# Side-chain replacements in a minibinder against a Desulfovibrio response regulator

The starting design is a 66-residue minibinder that lays its first and third helices against a largely helical surface of its target, a response regulator from Desulfovibrio. All structures and outcomes described here are computed predictions, and none comes from an experiment.

Target sequence, possibly a single domain of the protein: MSRPRVLIVEDNAVNREFLLAVLSRHGECATAPSGEDALELFQRTLLEGTPFDLVFMDVLLPGMDGLQALERIRDLERSAGRVEGNGAKVVVATALDDDQYAARAFSQDQAVSFIAKPLSVDRILSGLRRFGFLD

Starting binder sequence: MSSDELAEELAKLYHLASKPEVTRADRERQIEAFRRRYGARLDEEGREVLEIFAARLLEMRDRGRR

On helix 1, binder Ser3 and Asp4 make polar contacts with the target segment from Ser120 to Arg123. Binder Ala7 and Leu10 rest on target Phe18, and binder Tyr14 lies across target Ala13, Val14 and Glu17. On helix 3, binder Glu45 touches target Val121, while Val49, Ile52 and Phe53 of the binder cover a patch around target Ala21 and Val22. Salt bridges join binder Glu48 to target Arg25 and binder Arg56 to target Glu17.

Each step alters the template, meaning the best design so far, and is judged against it. All replacements are in the binder.

## Step 1: Gln30 to Leu and Ile31 to Val

The predicted consequence of changing Gln30 to Leu and Ile31 to Val is weakened binding. Both positions lie on helix 2 with no lasting contact to the target, and the variant cannot be placed reliably. An effect on the binder's own fold is possible, but the contacts give no explanation and neither replacement is tested alone. The starting design remains the template.

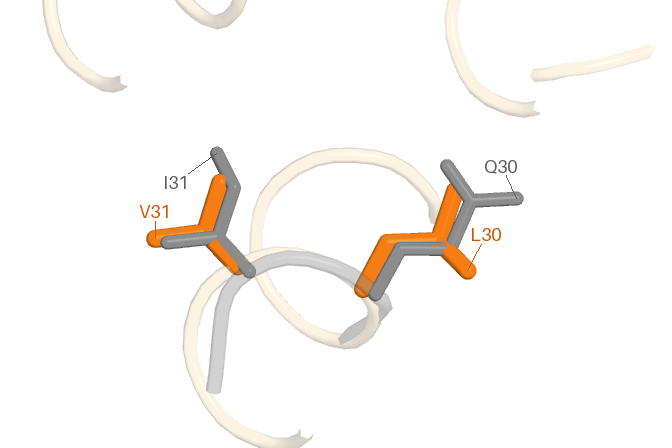
Gln30 to Leu and Ile31 to Val, with old side chains gray and new ones orange; target residues, blue in the close-ups, are too distant to appear here. Here and below, any dashes link polar atoms that lie close in one sampled model; the discussion ignores those that don't recur across predictions.

## Step 2: Glu59 to Ala

With Glu59 changed to Ala, modelled affinity for the target improves. The replacement removes a negative charge late in helix 3, where neither side chain steadily engages the target. Alanine favors helices and may stabilize this one, although the contacts do not account for the gain. Ala59 enters the template.

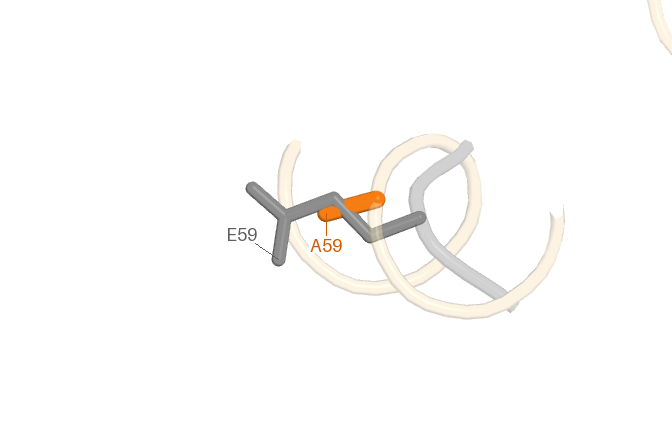
Glu59 to Ala, with no target residue near enough to draw.

## Step 3: Glu45 to Arg

Glu45 to Arg seems to hurt predicted binding severely. In the template, this helix 3 glutamate forms a salt bridge with target Arg25 and lies against target Val121 and Leu125. With arginine, the model finds no dependable bound arrangement. The likely cause is the exchange of an attractive pair for two neighboring positive charges. Glu45 stays.

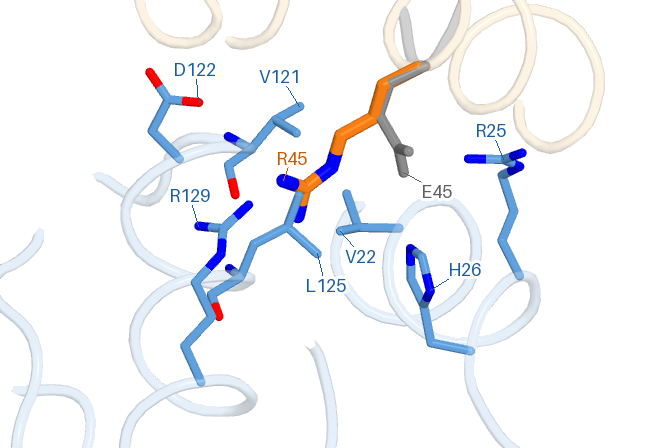
Glu45 to Arg, overlaid on the earlier design's pose, among target residues including Arg25, His26, Val121 and Leu125.

## Step 4: Ala11 to Ser

When Ala11 is changed to Ser, computed affinity holds roughly level. On helix 1, both side chains only graze target Val14. Such a marginal contact appears indifferent to an added hydroxyl group, and the template keeps alanine.

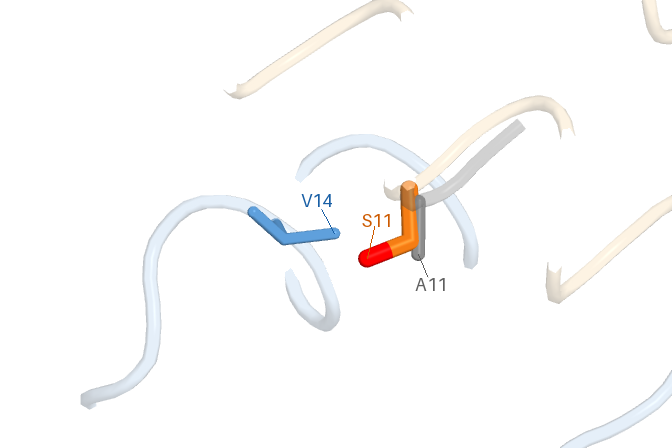
Ala11 to Ser beside target Val14.

## Step 5: Arg61 to Pro

Changing Arg61 to Pro results in stronger predicted binding. The position lies in the loop after helix 3 and has no persistent target contact before or after. Proline restricts backbone motion and might steady this tail, or the loss of a positive charge might matter, but the interface contacts offer no reason. Pro61 is carried forward.

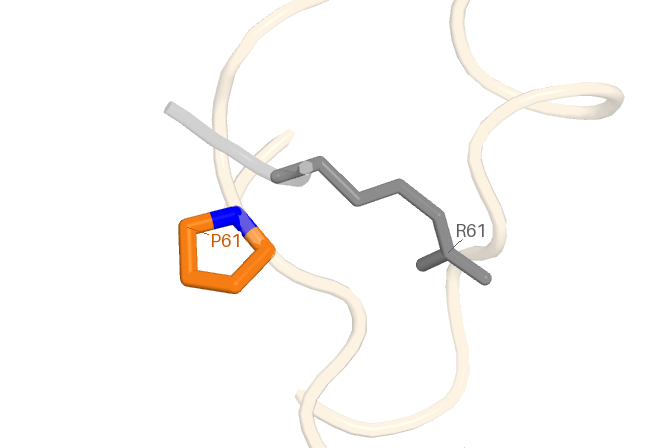
Arg61 to Pro, with the target too far away to be drawn.

## Step 6: Glu45 to Asp

With Glu45 changed to Asp, modelled affinity is about maintained. The shorter acid keeps the salt bridge to target Arg25 but gives up contact with target Val121, while binder Val49 picks up contact with target Phe18. Taken with the arginine variant, this suggests that negative charge matters more than reach at position 45. The template retains glutamate.

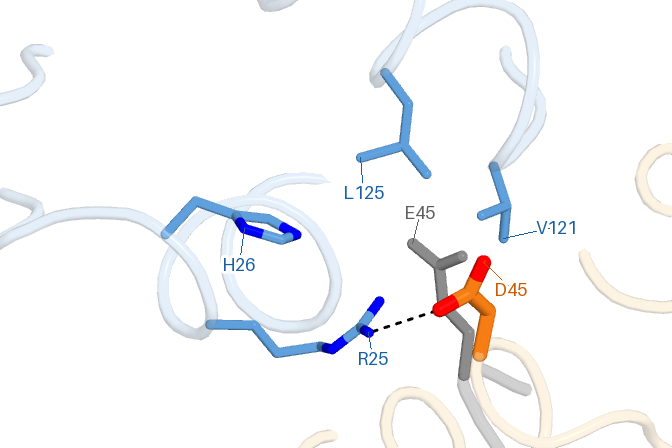
Glu45 to Asp with target Arg25, His26, Val121 and Leu125.

## Step 7: Ser3 to Pro

Ser3 to Pro appears to do great harm to predicted binding. At the start of helix 1, the serine hydrogen-bonds to the backbone of target Val121 and Asp122 and also nestles against the latter. The proline variant has no trustworthy placement on the target. Proline lacks the hydroxyl and backbone NH that serine offers, so it probably cannot sustain this polar anchor. Ser3 is kept.

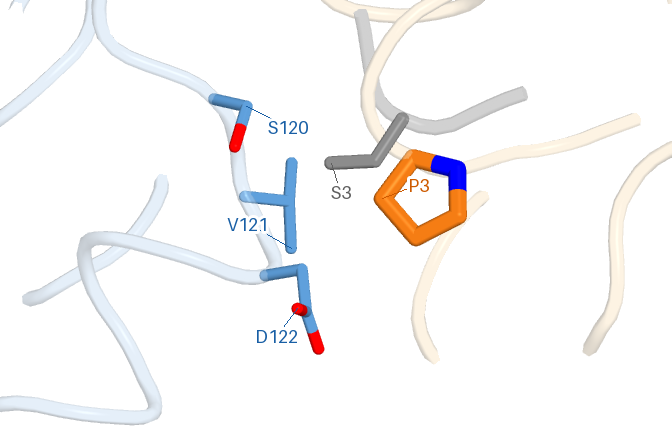
Ser3 to Pro next to target Ser120, Val121 and Asp122.

## Step 8: Arg56 to Ile

When Arg56 is changed to Ile, expected affinity falls sharply. This helix 3 arginine runs along target Glu17 and Leu20 and forms a salt bridge with the glutamate. With isoleucine, the bound position becomes uncertain. A short, branched hydrocarbon supplies neither the charge nor the reach of arginine, which plausibly explains the loss. The template is unchanged.

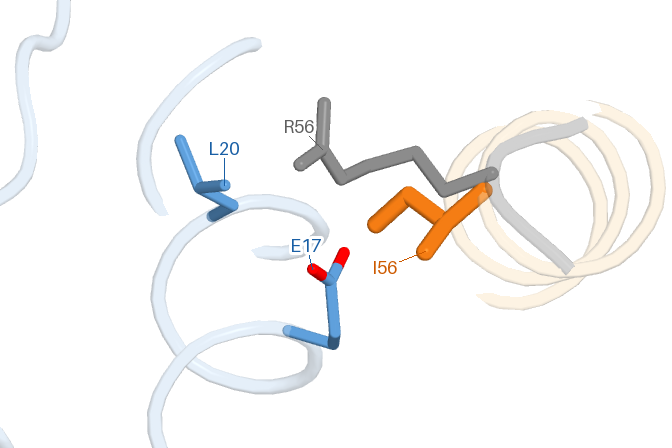
Arg56 to Ile, superimposed on the earlier design's pose, with target Glu17 and Leu20.

## Step 9: Phe53 to Met

The computed consequence of Phe53 to Met is greatly weakened binding. From helix 3, the phenylalanine spans target Glu17, Phe18 and Ala21, whereas the methionine variant yields no reliable complex. Methionine is also hydrophobic, so the result suggests that this central site needs the breadth and rigidity of a ring. Phe53 remains.

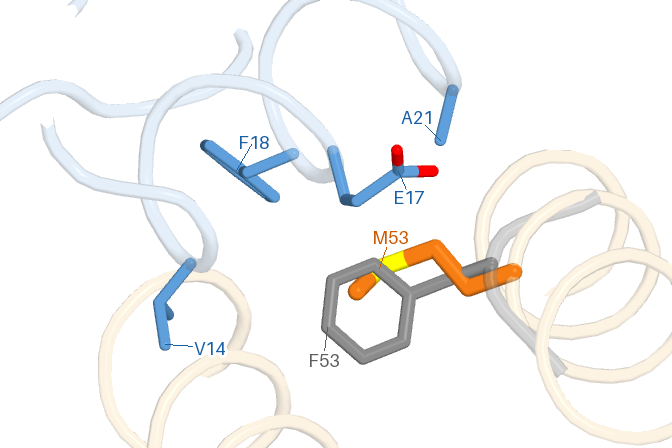
Phe53 to Met with target Val14, Glu17, Phe18 and Ala21.

## Step 10: Val49 to Ser

With Val49 changed to Ser, predicted affinity worsens markedly. The helix 3 valine sits against target Val22, and without it the model cannot settle how the binder docks. Serine probably leaves this nonpolar surface poorly covered while placing a hydroxyl where it has no good partner. The replacement is dropped.

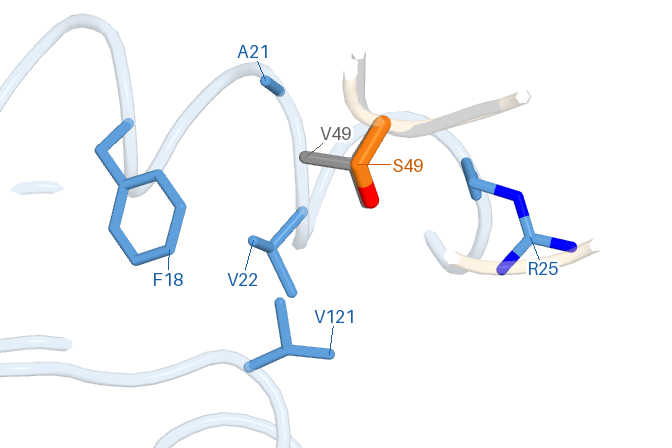
Val49 to Ser, overlaid on the earlier design's pose, with target Phe18, Ala21, Val22, Arg25 and Val121.

## Step 11: Leu6 to Phe

Leu6 to Phe seems to help binding in the model. The leucine on helix 1 only brushes target Val121, but phenylalanine makes full contact with it. The larger ring appears to close a gap beside this nonpolar side chain, extending the hydrophobic part of the interface. Phe6 joins the template.

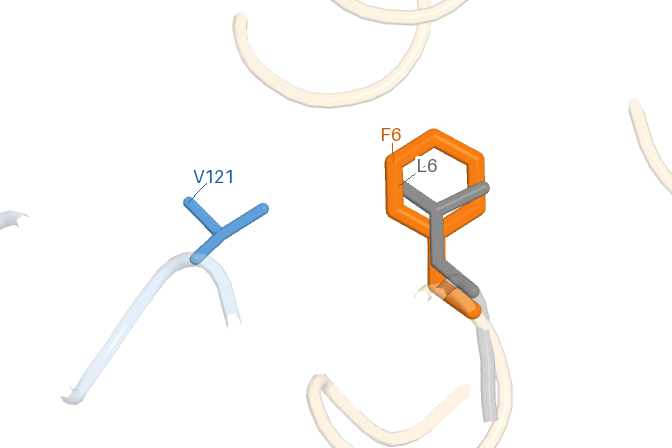
Leu6 to Phe beside target Val121.

## Step 12: His15 to Glu

When His15 is changed to Glu, computed affinity falls. Either side chain makes only a glancing contact from helix 1 to target Val14, so the contacts leave the decline unexplained. One possibility is that a carboxylate is a poorer neighbor for valine than a mostly neutral ring. His15 is retained.

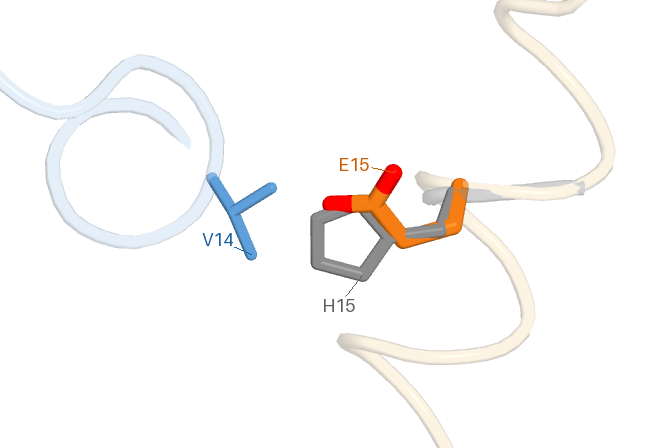
His15 to Glu near target Val14.

## Step 13: Leu16 to Ala and Gly46 to Met

Together, Leu16 to Ala and Gly46 to Met strengthen predicted binding. Neither position, on helices 1 and 3 respectively, holds a contact with the target before or after. Elsewhere, binder Ser3 gains a hydrogen bond to target Ser120. Replacing glycine may stiffen helix 3, and altered internal packing may adjust how helix 1 sits, but the gain cannot be assigned to either replacement. Both are carried forward.

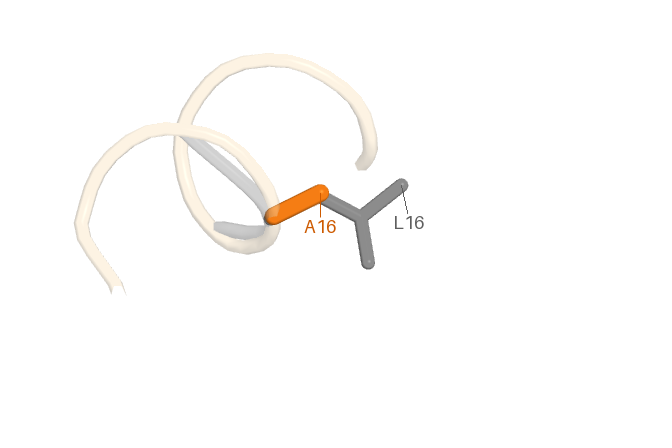
Leu16 to Ala, with no target residue within drawing distance.

## Step 14: Glu48 to Leu

With Glu48 changed to Leu, modelled affinity is essentially maintained. On helix 3, leucine still lies against target Arg25 but cannot form the glutamate's salt bridge. That bridge appears dispensable, perhaps because binder Glu45 can still pair with the arginine, or because nonpolar contact along the arginine's chain compensates. The template keeps Glu48.

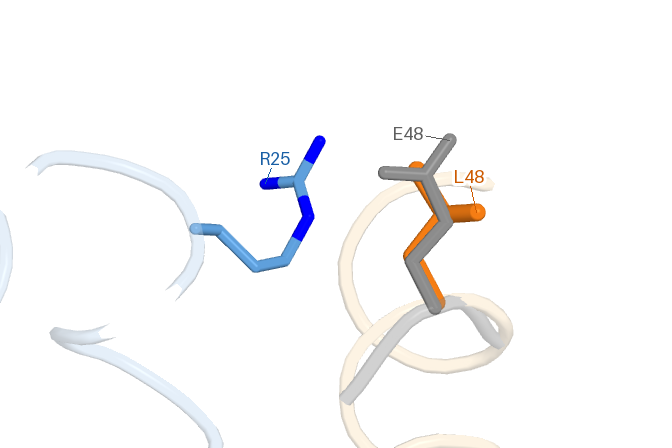
Glu48 to Leu alongside target Arg25.

## Step 15: Ala7 to Ile

Ala7 to Ile appears to damage predicted binding badly. Both residues meet target Phe18 from helix 1, and in the variant binder Phe6 and Val49 also reach that ring. However, binder Ser3 loses its hydrogen bonds to target Ser120 and to the backbone of target Val121 and Asp122, and now merely rests against Ser120. The bulkier side chain probably shifts the start of the helix, at a cost that the added packing does not repay. Ala7 stays.

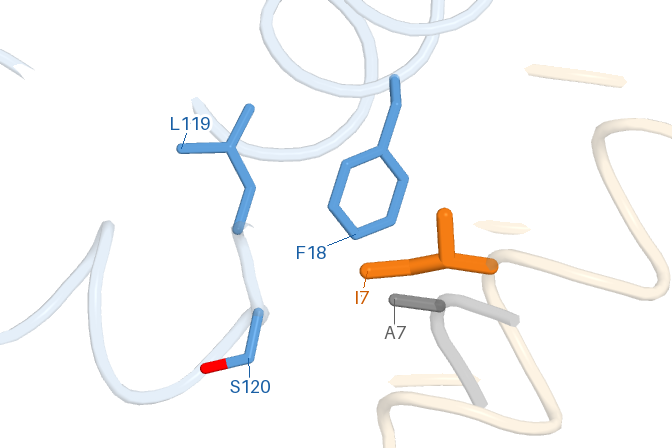
Ala7 to Ile with target Phe18, Leu119 and Ser120.

## Step 16: Ile52 to Met

When Ile52 is changed to Met, expected affinity drops. Both side chains reach from helix 3 to target Ala21 and Arg25, so no lost partner explains the result. The more flexible methionine may fit less snugly or give up more freedom on binding. The template retains isoleucine.

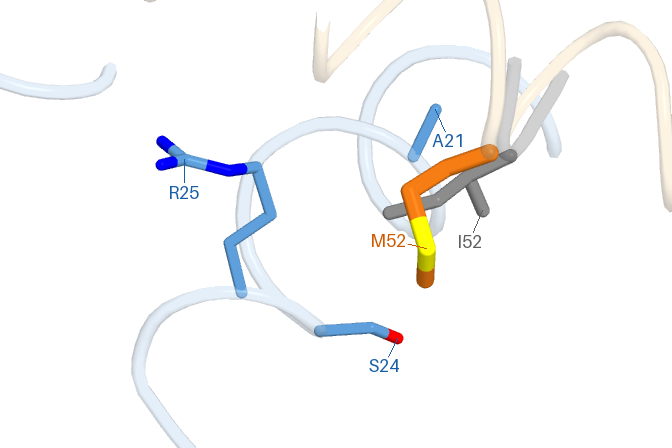
Ile52 to Met with target Ala21, Ser24 and Arg25.

## Step 17: Arg56 to Ile

The consequence of Arg56 to Ile, now in a template that has acquired Phe6, Ala16 and Met46, is again much weaker predicted binding. The arginine still pairs with target Glu17 and touches target Leu20, and the isoleucine variant again lacks a credible docked position. Gains elsewhere do not seem to relieve the need for this side chain, and Arg56 is kept.

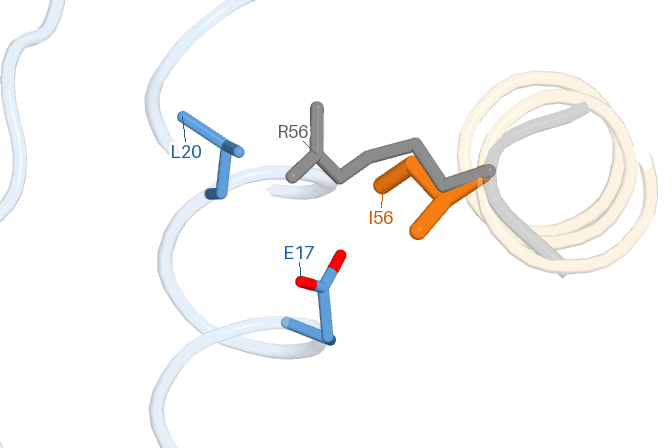
Arg56 to Ile, placed on the earlier design's pose, beside target Glu17 and Leu20.

## Step 18: Ile52 to Asp

With Ile52 changed to Asp, computed affinity worsens steeply. Aspartate still touches target Ala21 but loses contact with target Arg25, forming no salt bridge despite their opposite charges. One helical turn away, binder Arg56 loses both its packing and its salt bridge with target Glu17 and instead hydrogen-bonds to target Ser24. A short acid probably suits the nonpolar patch poorly and may draw Arg56 aside, which would explain why it fares worse than methionine. Ile52 remains.

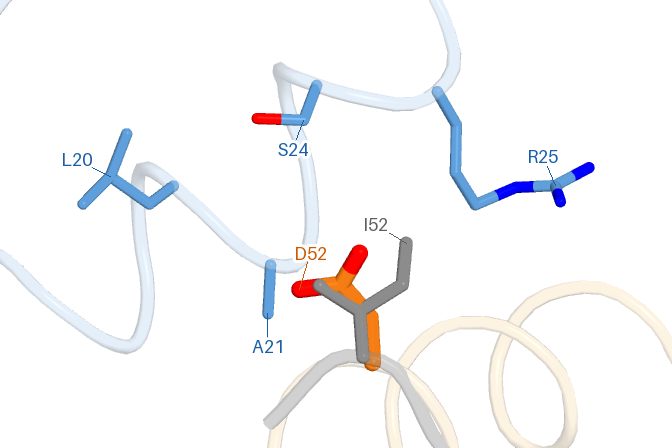
Ile52 to Asp with target Leu20, Ala21, Ser24 and Arg25.

## The final design

The best design overall is the template established in step 13. It carries Leu6 to Phe, Leu16 to Ala, Gly46 to Met, Glu59 to Ala and Arg61 to Pro. Its predicted binding is far better than that of the starting design, and its interface is modelled with confidence.

Final binder sequence: MSSDEFAEELAKLYHAASKPEVTRADRERQIEAFRRRYGARLDEEMREVLEIFAARLLAMPDRGRR

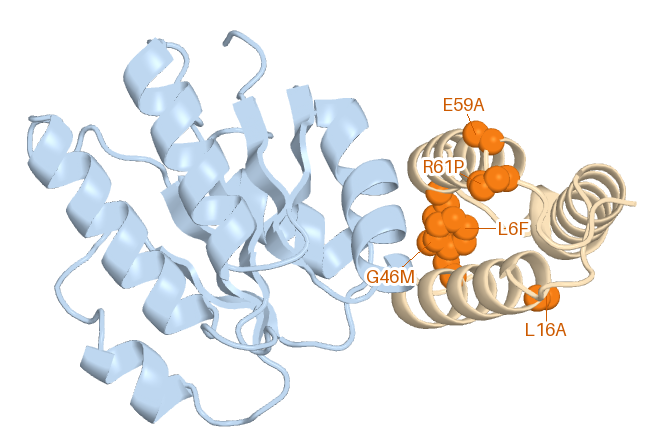
The whole final complex, with the target pale blue, the binder pale orange and the side chains that differ from the start as orange spheres.

## What the predictions favor against this target

The predictions favor a closely fitted nonpolar center. On binder helix 3, this means an aromatic ring at position 53 over target Phe18 and Ala21, and branched hydrophobic residues at 49 and 52 over target Ala21 and Val22. On helix 1, it means a small residue at 7 against target Phe18 and a large ring at 6 against target Val121.

Polar anchors flank this center: binder Ser3 against target Ser120 to Asp122, binder Arg56 against target Glu17, and an acid of either length at binder position 45 facing target Arg25. Binder Asp4, Leu10 and Tyr14 also belong to the interface, but their preferences are untested. Binder position 11 tolerates serine, and position 48 tolerates leucine. Every retained replacement except Phe6 lies outside the contact surface, so the binder's supporting structure also deserves attention.

The predictions disfavor a positive charge at binder position 45, small polar or acidic residues in the nonpolar center, and methionine in place of Ile52 or Phe53. They also argue against glutamate at 15, proline at 3, isoleucine at 56, and bulk at 7, where extra packing comes with the loss of the Ser3 hydrogen bonds.